Engineer: The target is a putative bacterial tRNA (cytidine(34)-2'-O)-methyltransferase: MHIVLVEPEIPQNTGSIARLAAATGSPLHLVGELGFSLEDRYLKRAGLDYWPFVDLYTHDDFADFVAEVEPSALFGFSTHAQRSYTEARYNEGDALIFGSESRGLPAELKQSLDPLWHIPMPGTGVRSLNLANAVSIVLYEGLRQLAVV

The starting binder is a nanobody: QVQLQESGGGLVQAGGSLRLSCATSTHLDDDWVVAWFRQAPGKEREFVAVLLFNSGTTDYANSVKNRFTISRDNAKNTVYLQMNSLKPEDTAVYYCAANLLGPSVGRPERYDNWGQGTQVTVSS

Where do they meet?

Analyst: Along target residues 49 to 57, where helical Trp51, Pro52 and Phe53 lead through Val54 and Asp55 into a strand bearing Leu56 and Tyr57. The binder's CDR2 lies against Pro52 and Phe53, while CDR3 follows the stretch from Trp51 to Tyr57. Numbering is sequential along each chain, with no antibody scheme. Every structure and outcome here is computed, not measured.

Engineer: What does the first substitution, G102K in CDR3, do?

Analyst: It brings a predicted loss. Binder Gly102 only grazes target Trp51 and Pro52, yet with lysine there is no reliable pose. The loop may depend on glycine's small size or flexibility. The starting design stays as the template, the best so far.

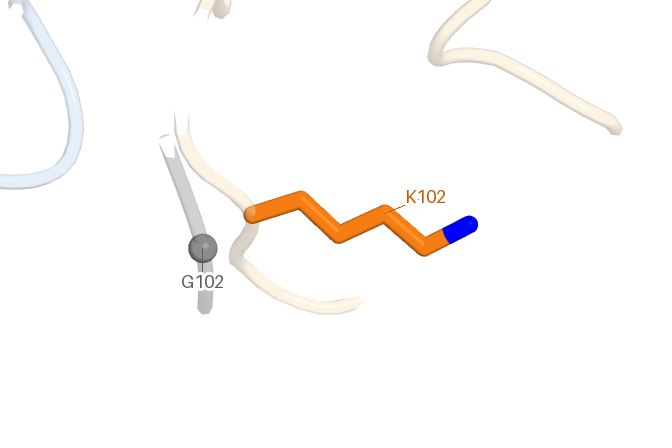
G102K has no target residue near enough to draw; close-ups show old side chains in gray, new ones in orange and target residues in blue. Dashes in these pictures mark polar contacts in a single prediction; the text goes by what most predictions agree on, which may be fewer bonds.

Engineer: And S104N+G106R+R107W, also in CDR3?

Analyst: A predicted gain, and this becomes the template. Binder Asn104 keeps the main-chain hydrogen bonds to target Pro52 and Val54, gives up serine's additional bond to Val54, and now rests against Leu56. Arg106, where glycine had no lasting contact, lies on target Phe53 and bonds to its backbone. Trp107 trades arginine's salt bridge with target Asp55 for a hydrogen bond and packing, dropping the bond to Leu56 but staying on Tyr57. Broader coverage may explain the gain, though no single substitution can be credited.

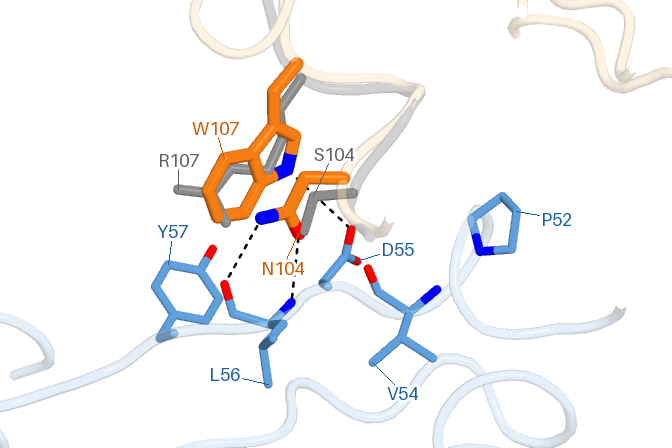
S104N and R107W with target Pro52, Val54, Asp55, Leu56 and Tyr57.

Engineer: What about L52Y+R106K?

Analyst: The predicted loss is large, so neither is kept. In the template, CDR2's Leu52 sits against target Pro52 and Phe53, and binder Arg106 also holds Phe53. The variant cannot be placed with confidence. Tyrosine may be too bulky, or lysine a poor stand-in for arginine's flat, hydrogen-bonding tip.

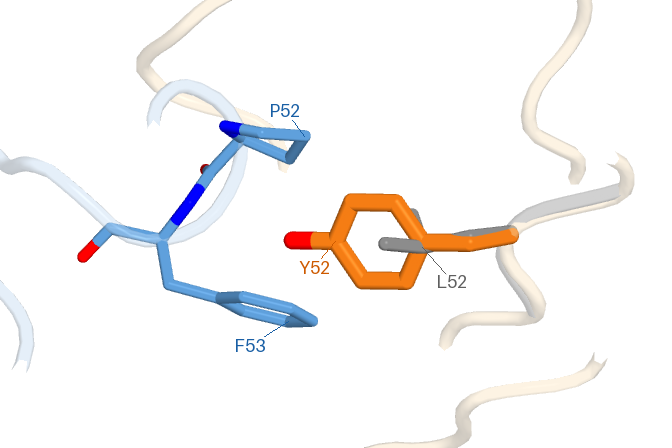
L52Y laid onto the earlier design's pose, beside target Pro52 and Phe53.

Engineer: How does T57N in CDR2 fare?

Analyst: Essentially no predicted change, and the template keeps threonine. Both small polar side chains touch target Phe53, so asparagine seems to offer nothing new.

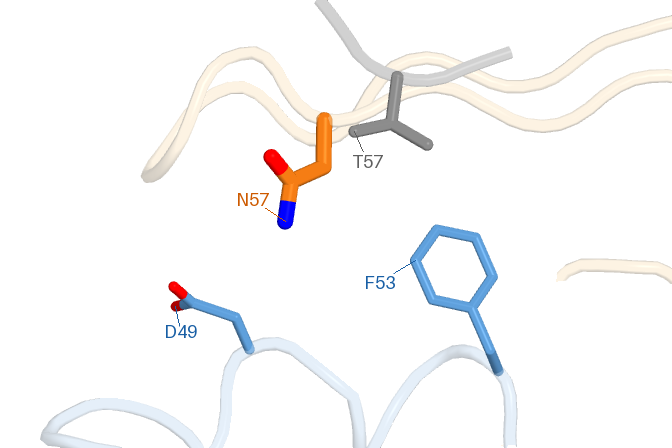
T57N near target Asp49 and Phe53.

Engineer: And L52P+D59F, in the same loop?

Analyst: That round gives a predicted loss and is dropped. Binder position 52 still meets target Pro52 and Phe53, and position 59 still meets Phe53, so the contacts don't explain it. Proline might strain the backbone, but its effect cannot be separated from phenylalanine's.

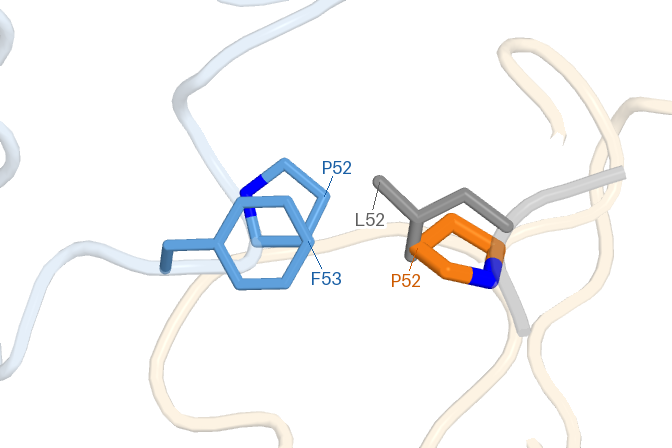
L52P beside target Pro52 and Phe53.

Engineer: What happens with G102L?

Analyst: A large predicted loss, so glycine stays. Its light touch on target Trp51 and Pro52 gives way to no dependable pose. A hydrophobic side chain fails here as well as a charged one, which points to size or loop shape as the problem.

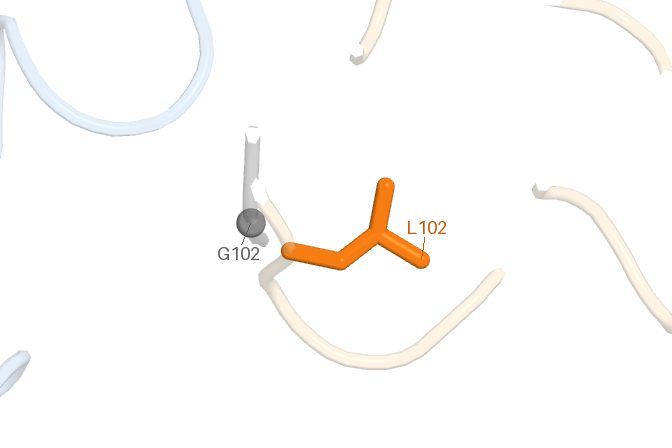
G102L, with no target residue close enough to show.

Engineer: How about T57L+R110K?

Analyst: This pair yields a predicted gain and joins the template. Binder Leu57 keeps threonine's contact with target Phe53 and also reaches Asp49. Position 110 in CDR3 makes no persistent contact as either arginine or lysine. The longer nonpolar side chain at 57 is the likelier cause, although this round doesn't isolate it.

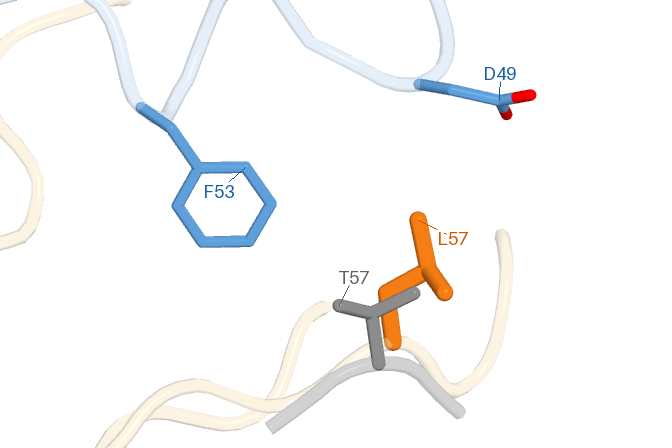
T57L with target Asp49 and Phe53.

Engineer: What does P103L do in CDR3?

Analyst: It produces a predicted loss, and proline is retained. Binder Pro103 nestles against target Trp51 and Leu56, whereas leucine meets only Trp51. Nearby, binder Asn104 loses its main-chain bond to target Val54, and Arg106 lets go of target Phe53, though binder Val50 now touches that ring. Proline's rigidity probably holds its neighbours in position.

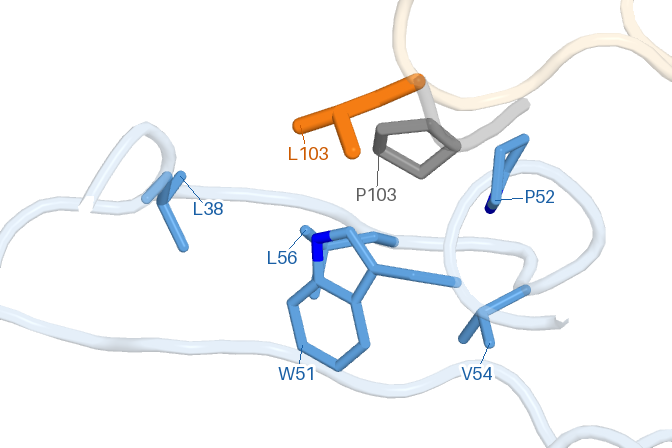
P103L among target Leu38, Trp51, Pro52, Val54 and Leu56.

Engineer: And L101T, two residues earlier?

Analyst: A predicted gain, carried into the template. Binder Leu101 leans on target Pro52, while threonine only brushes it, so the contacts don't account for the improvement. Perhaps a smaller, more polar residue suits the loop itself.

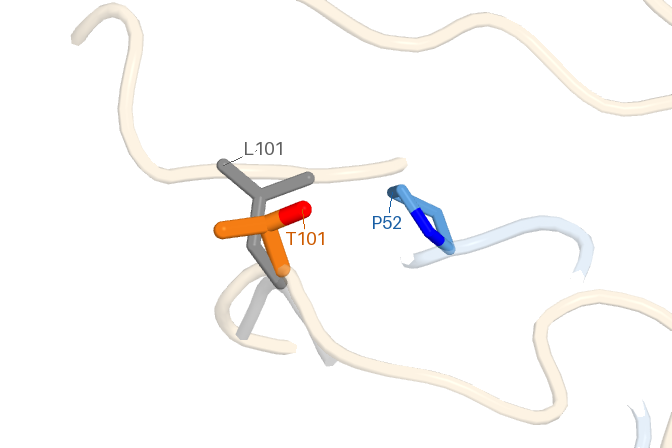
L101T next to target Pro52.

Engineer: What comes of L52F+G102A+N104H?

Analyst: A large loss is predicted, and the template stands. No credible pose emerges. The substitutions alter binder Leu52, which lies on target Pro52 and Phe53, the flexible Gly102, and Asn104, which bonds to the target backbone. Each adds bulk, and any could be responsible.

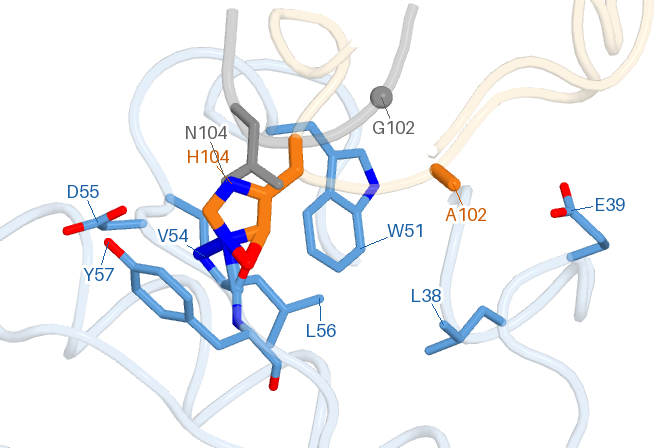
N104H and G102A with target Leu38, Glu39, Trp51 and Val54 through Tyr57.

Engineer: And N104S+R106Y+W107R?

Analyst: These are discarded after a large predicted loss. Binder Ser104 keeps the hydrogen bonds but no longer rests on target Leu56, and Arg107 regains its salt bridge with target Asp55. Tyr106 still touches target Phe53, but lacks both Arg106's bond to that backbone and the salt bridge to Asp55 that Arg106 makes in this template. Ring contact alone may be too little at 106, though the two reversions cloud that reading.

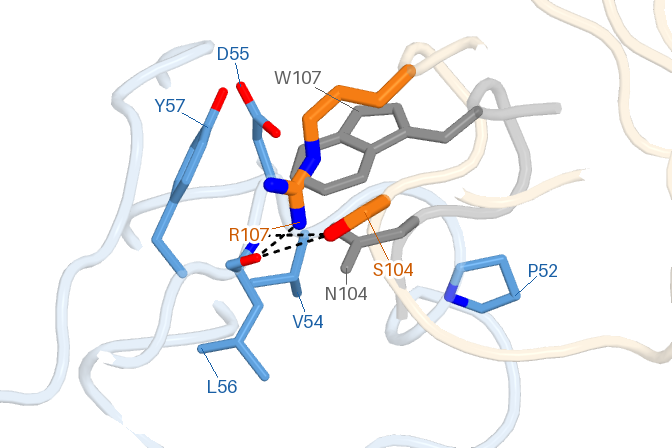
N104S and W107R with target Pro52 and Val54 through Tyr57.

Engineer: What about F53L, at the binder's own Phe53?

Analyst: The prediction is about level, so the template is unchanged. Neither side chain at this CDR2 position engages the target consistently, which is probably why it matters little.

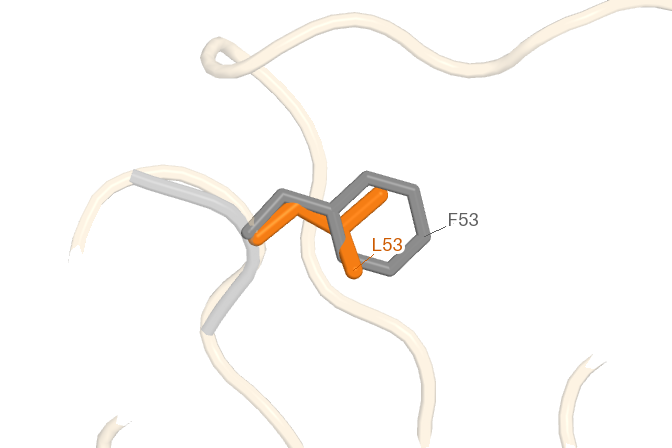
Binder F53L, with no target residue within drawing range.

Engineer: How does G102I+W107V turn out?

Analyst: As a large predicted loss, with neither adopted. Binder Val107 loses tryptophan's hydrogen bond to target Asp55 and its packing against Asp55 and Tyr57. Ile102 skims target Trp51 and Pro52 as glycine does. New contacts from binder Thr101 to target Pro52 and binder Asn104 to target Asp55 don't compensate. Valine looks too short, but replacing Gly102 is costly in other rounds too.

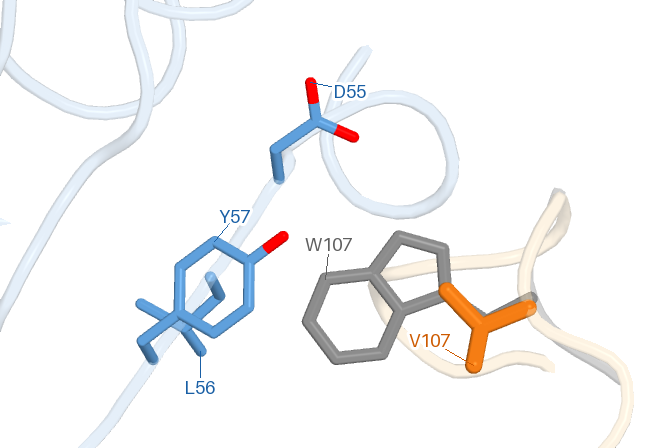
W107V beside target Asp55, Leu56 and Tyr57.

Engineer: And V105I in CDR3?

Analyst: It leads to a predicted loss, so valine remains. Isoleucine still sits against target Pro52 and Phe53, but the main-chain hydrogen bond to Pro52 disappears. One extra carbon may be enough to push the backbones apart.

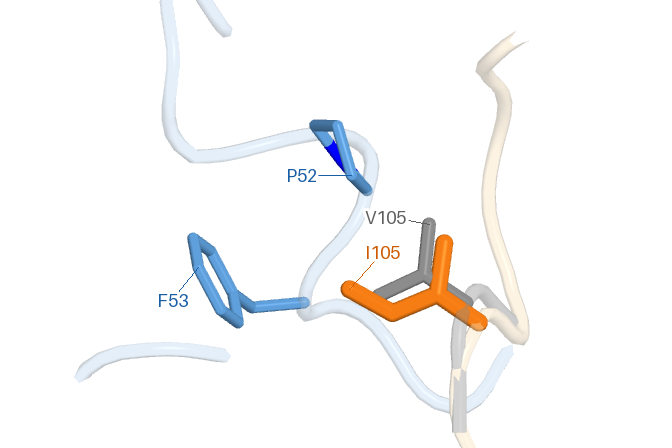
V105I with target Pro52 and Phe53.

Engineer: What is the result of P103D?

Analyst: A large predicted loss, leaving the template as it is. Where proline fits against target Trp51 and Leu56, aspartate yields no trustworthy pose. It probably sacrifices rigidity, as leucine does, while also putting a charge against a hydrophobic patch.

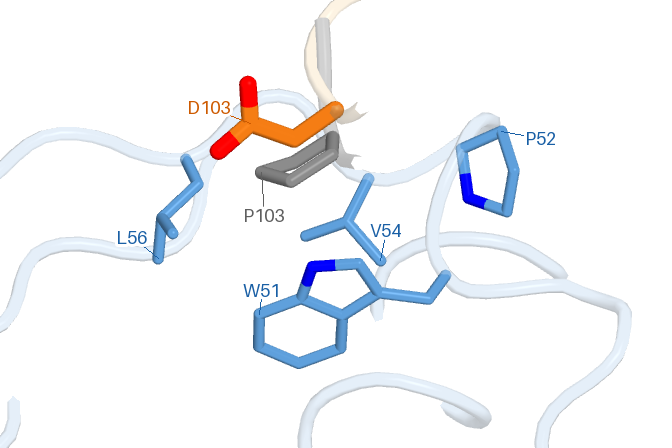
P103D near target Trp51, Pro52, Val54 and Leu56.

Engineer: How about L57T+N104S+W107R?

Analyst: Restoring these starting residues gives a predicted loss, so none is kept. Binder Thr57 no longer reaches target Asp49, and Ser104 swaps packing on target Leu56 for another bond to Val54. Arg107 forms a salt bridge with target Asp55 and hydrogen bonds to Leu56 and Tyr57. The added polar contacts apparently don't repay the lost packing. This variant retains Arg106 and suffers less than the one with Tyr106, hinting that the arginine matters.

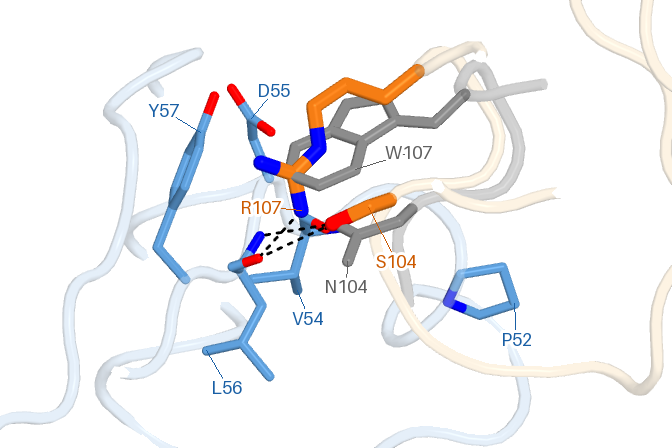
N104S and W107R alongside target Pro52, Val54, Asp55, Leu56 and Tyr57.

Engineer: And L52A?

Analyst: No appreciable change is predicted, and leucine stays. Alanine keeps contact with target Phe53 but loses Pro52, while binder Val50 and Ser55 pick up target Phe53 and Asp49 respectively. Those neighbours may make up for the smaller side chain.

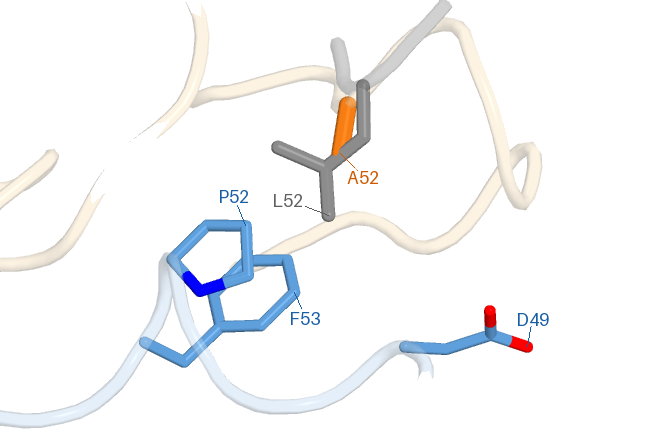
L52A with target Asp49, Pro52 and Phe53.

Engineer: Which design is best overall?

Analyst: The one carrying T57L+L101T+S104N+G106R+R107W+R110K, a large predicted gain over the start, with moderate confidence in its modelled interface: QVQLQESGGGLVQAGGSLRLSCATSTHLDDDWVVAWFRQAPGKEREFVAVLLFNSGLTDYANSVKNRFTISRDNAKNTVYLQMNSLKPEDTAVYYCAANLTGPNVRWPEKYDNWGQGTQVTVSS

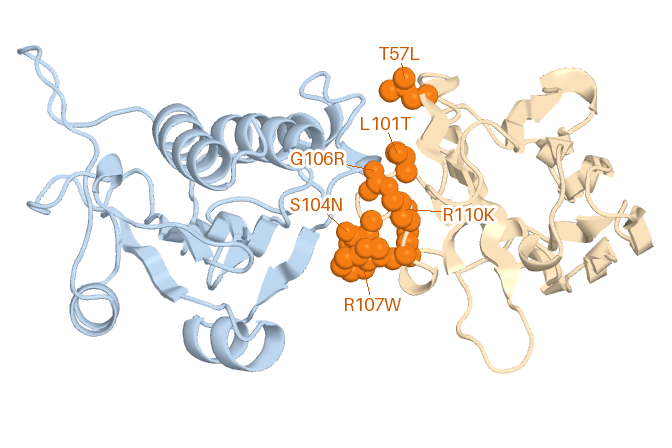
The final complex, with the target in pale blue, the binder in pale orange and side chains that differ from the start as orange spheres.

Engineer: So what does this target want from a binder?

Analyst: The predictions favor a CDR3 that hydrogen-bonds to the target's backbone and packs closely around those bonds. That means rigid Pro103 against target Trp51 and Leu56, with compact Asn104 and Val105 supplying the main-chain bonds. The best combination also has arginine at 106, spanning target Phe53 and Asp55, and a broad aromatic tryptophan at 107, over target Asp55 and Tyr57, though neither is tested alone. In CDR2, positions 52, 57 and 59 gather around target Phe53, with leucine or alanine acceptable at 52, leucine apparently preferred at 57, and aspartate retained at 59. Threonine is favored over leucine at binder position 101.

The predictions argue against replacing binder Gly102 or Pro103, or enlarging Val105. Less certainly, since the evidence comes from combined substitutions, they disfavor aromatics or proline at 52, lysine or tyrosine at 106, and a short side chain at 107.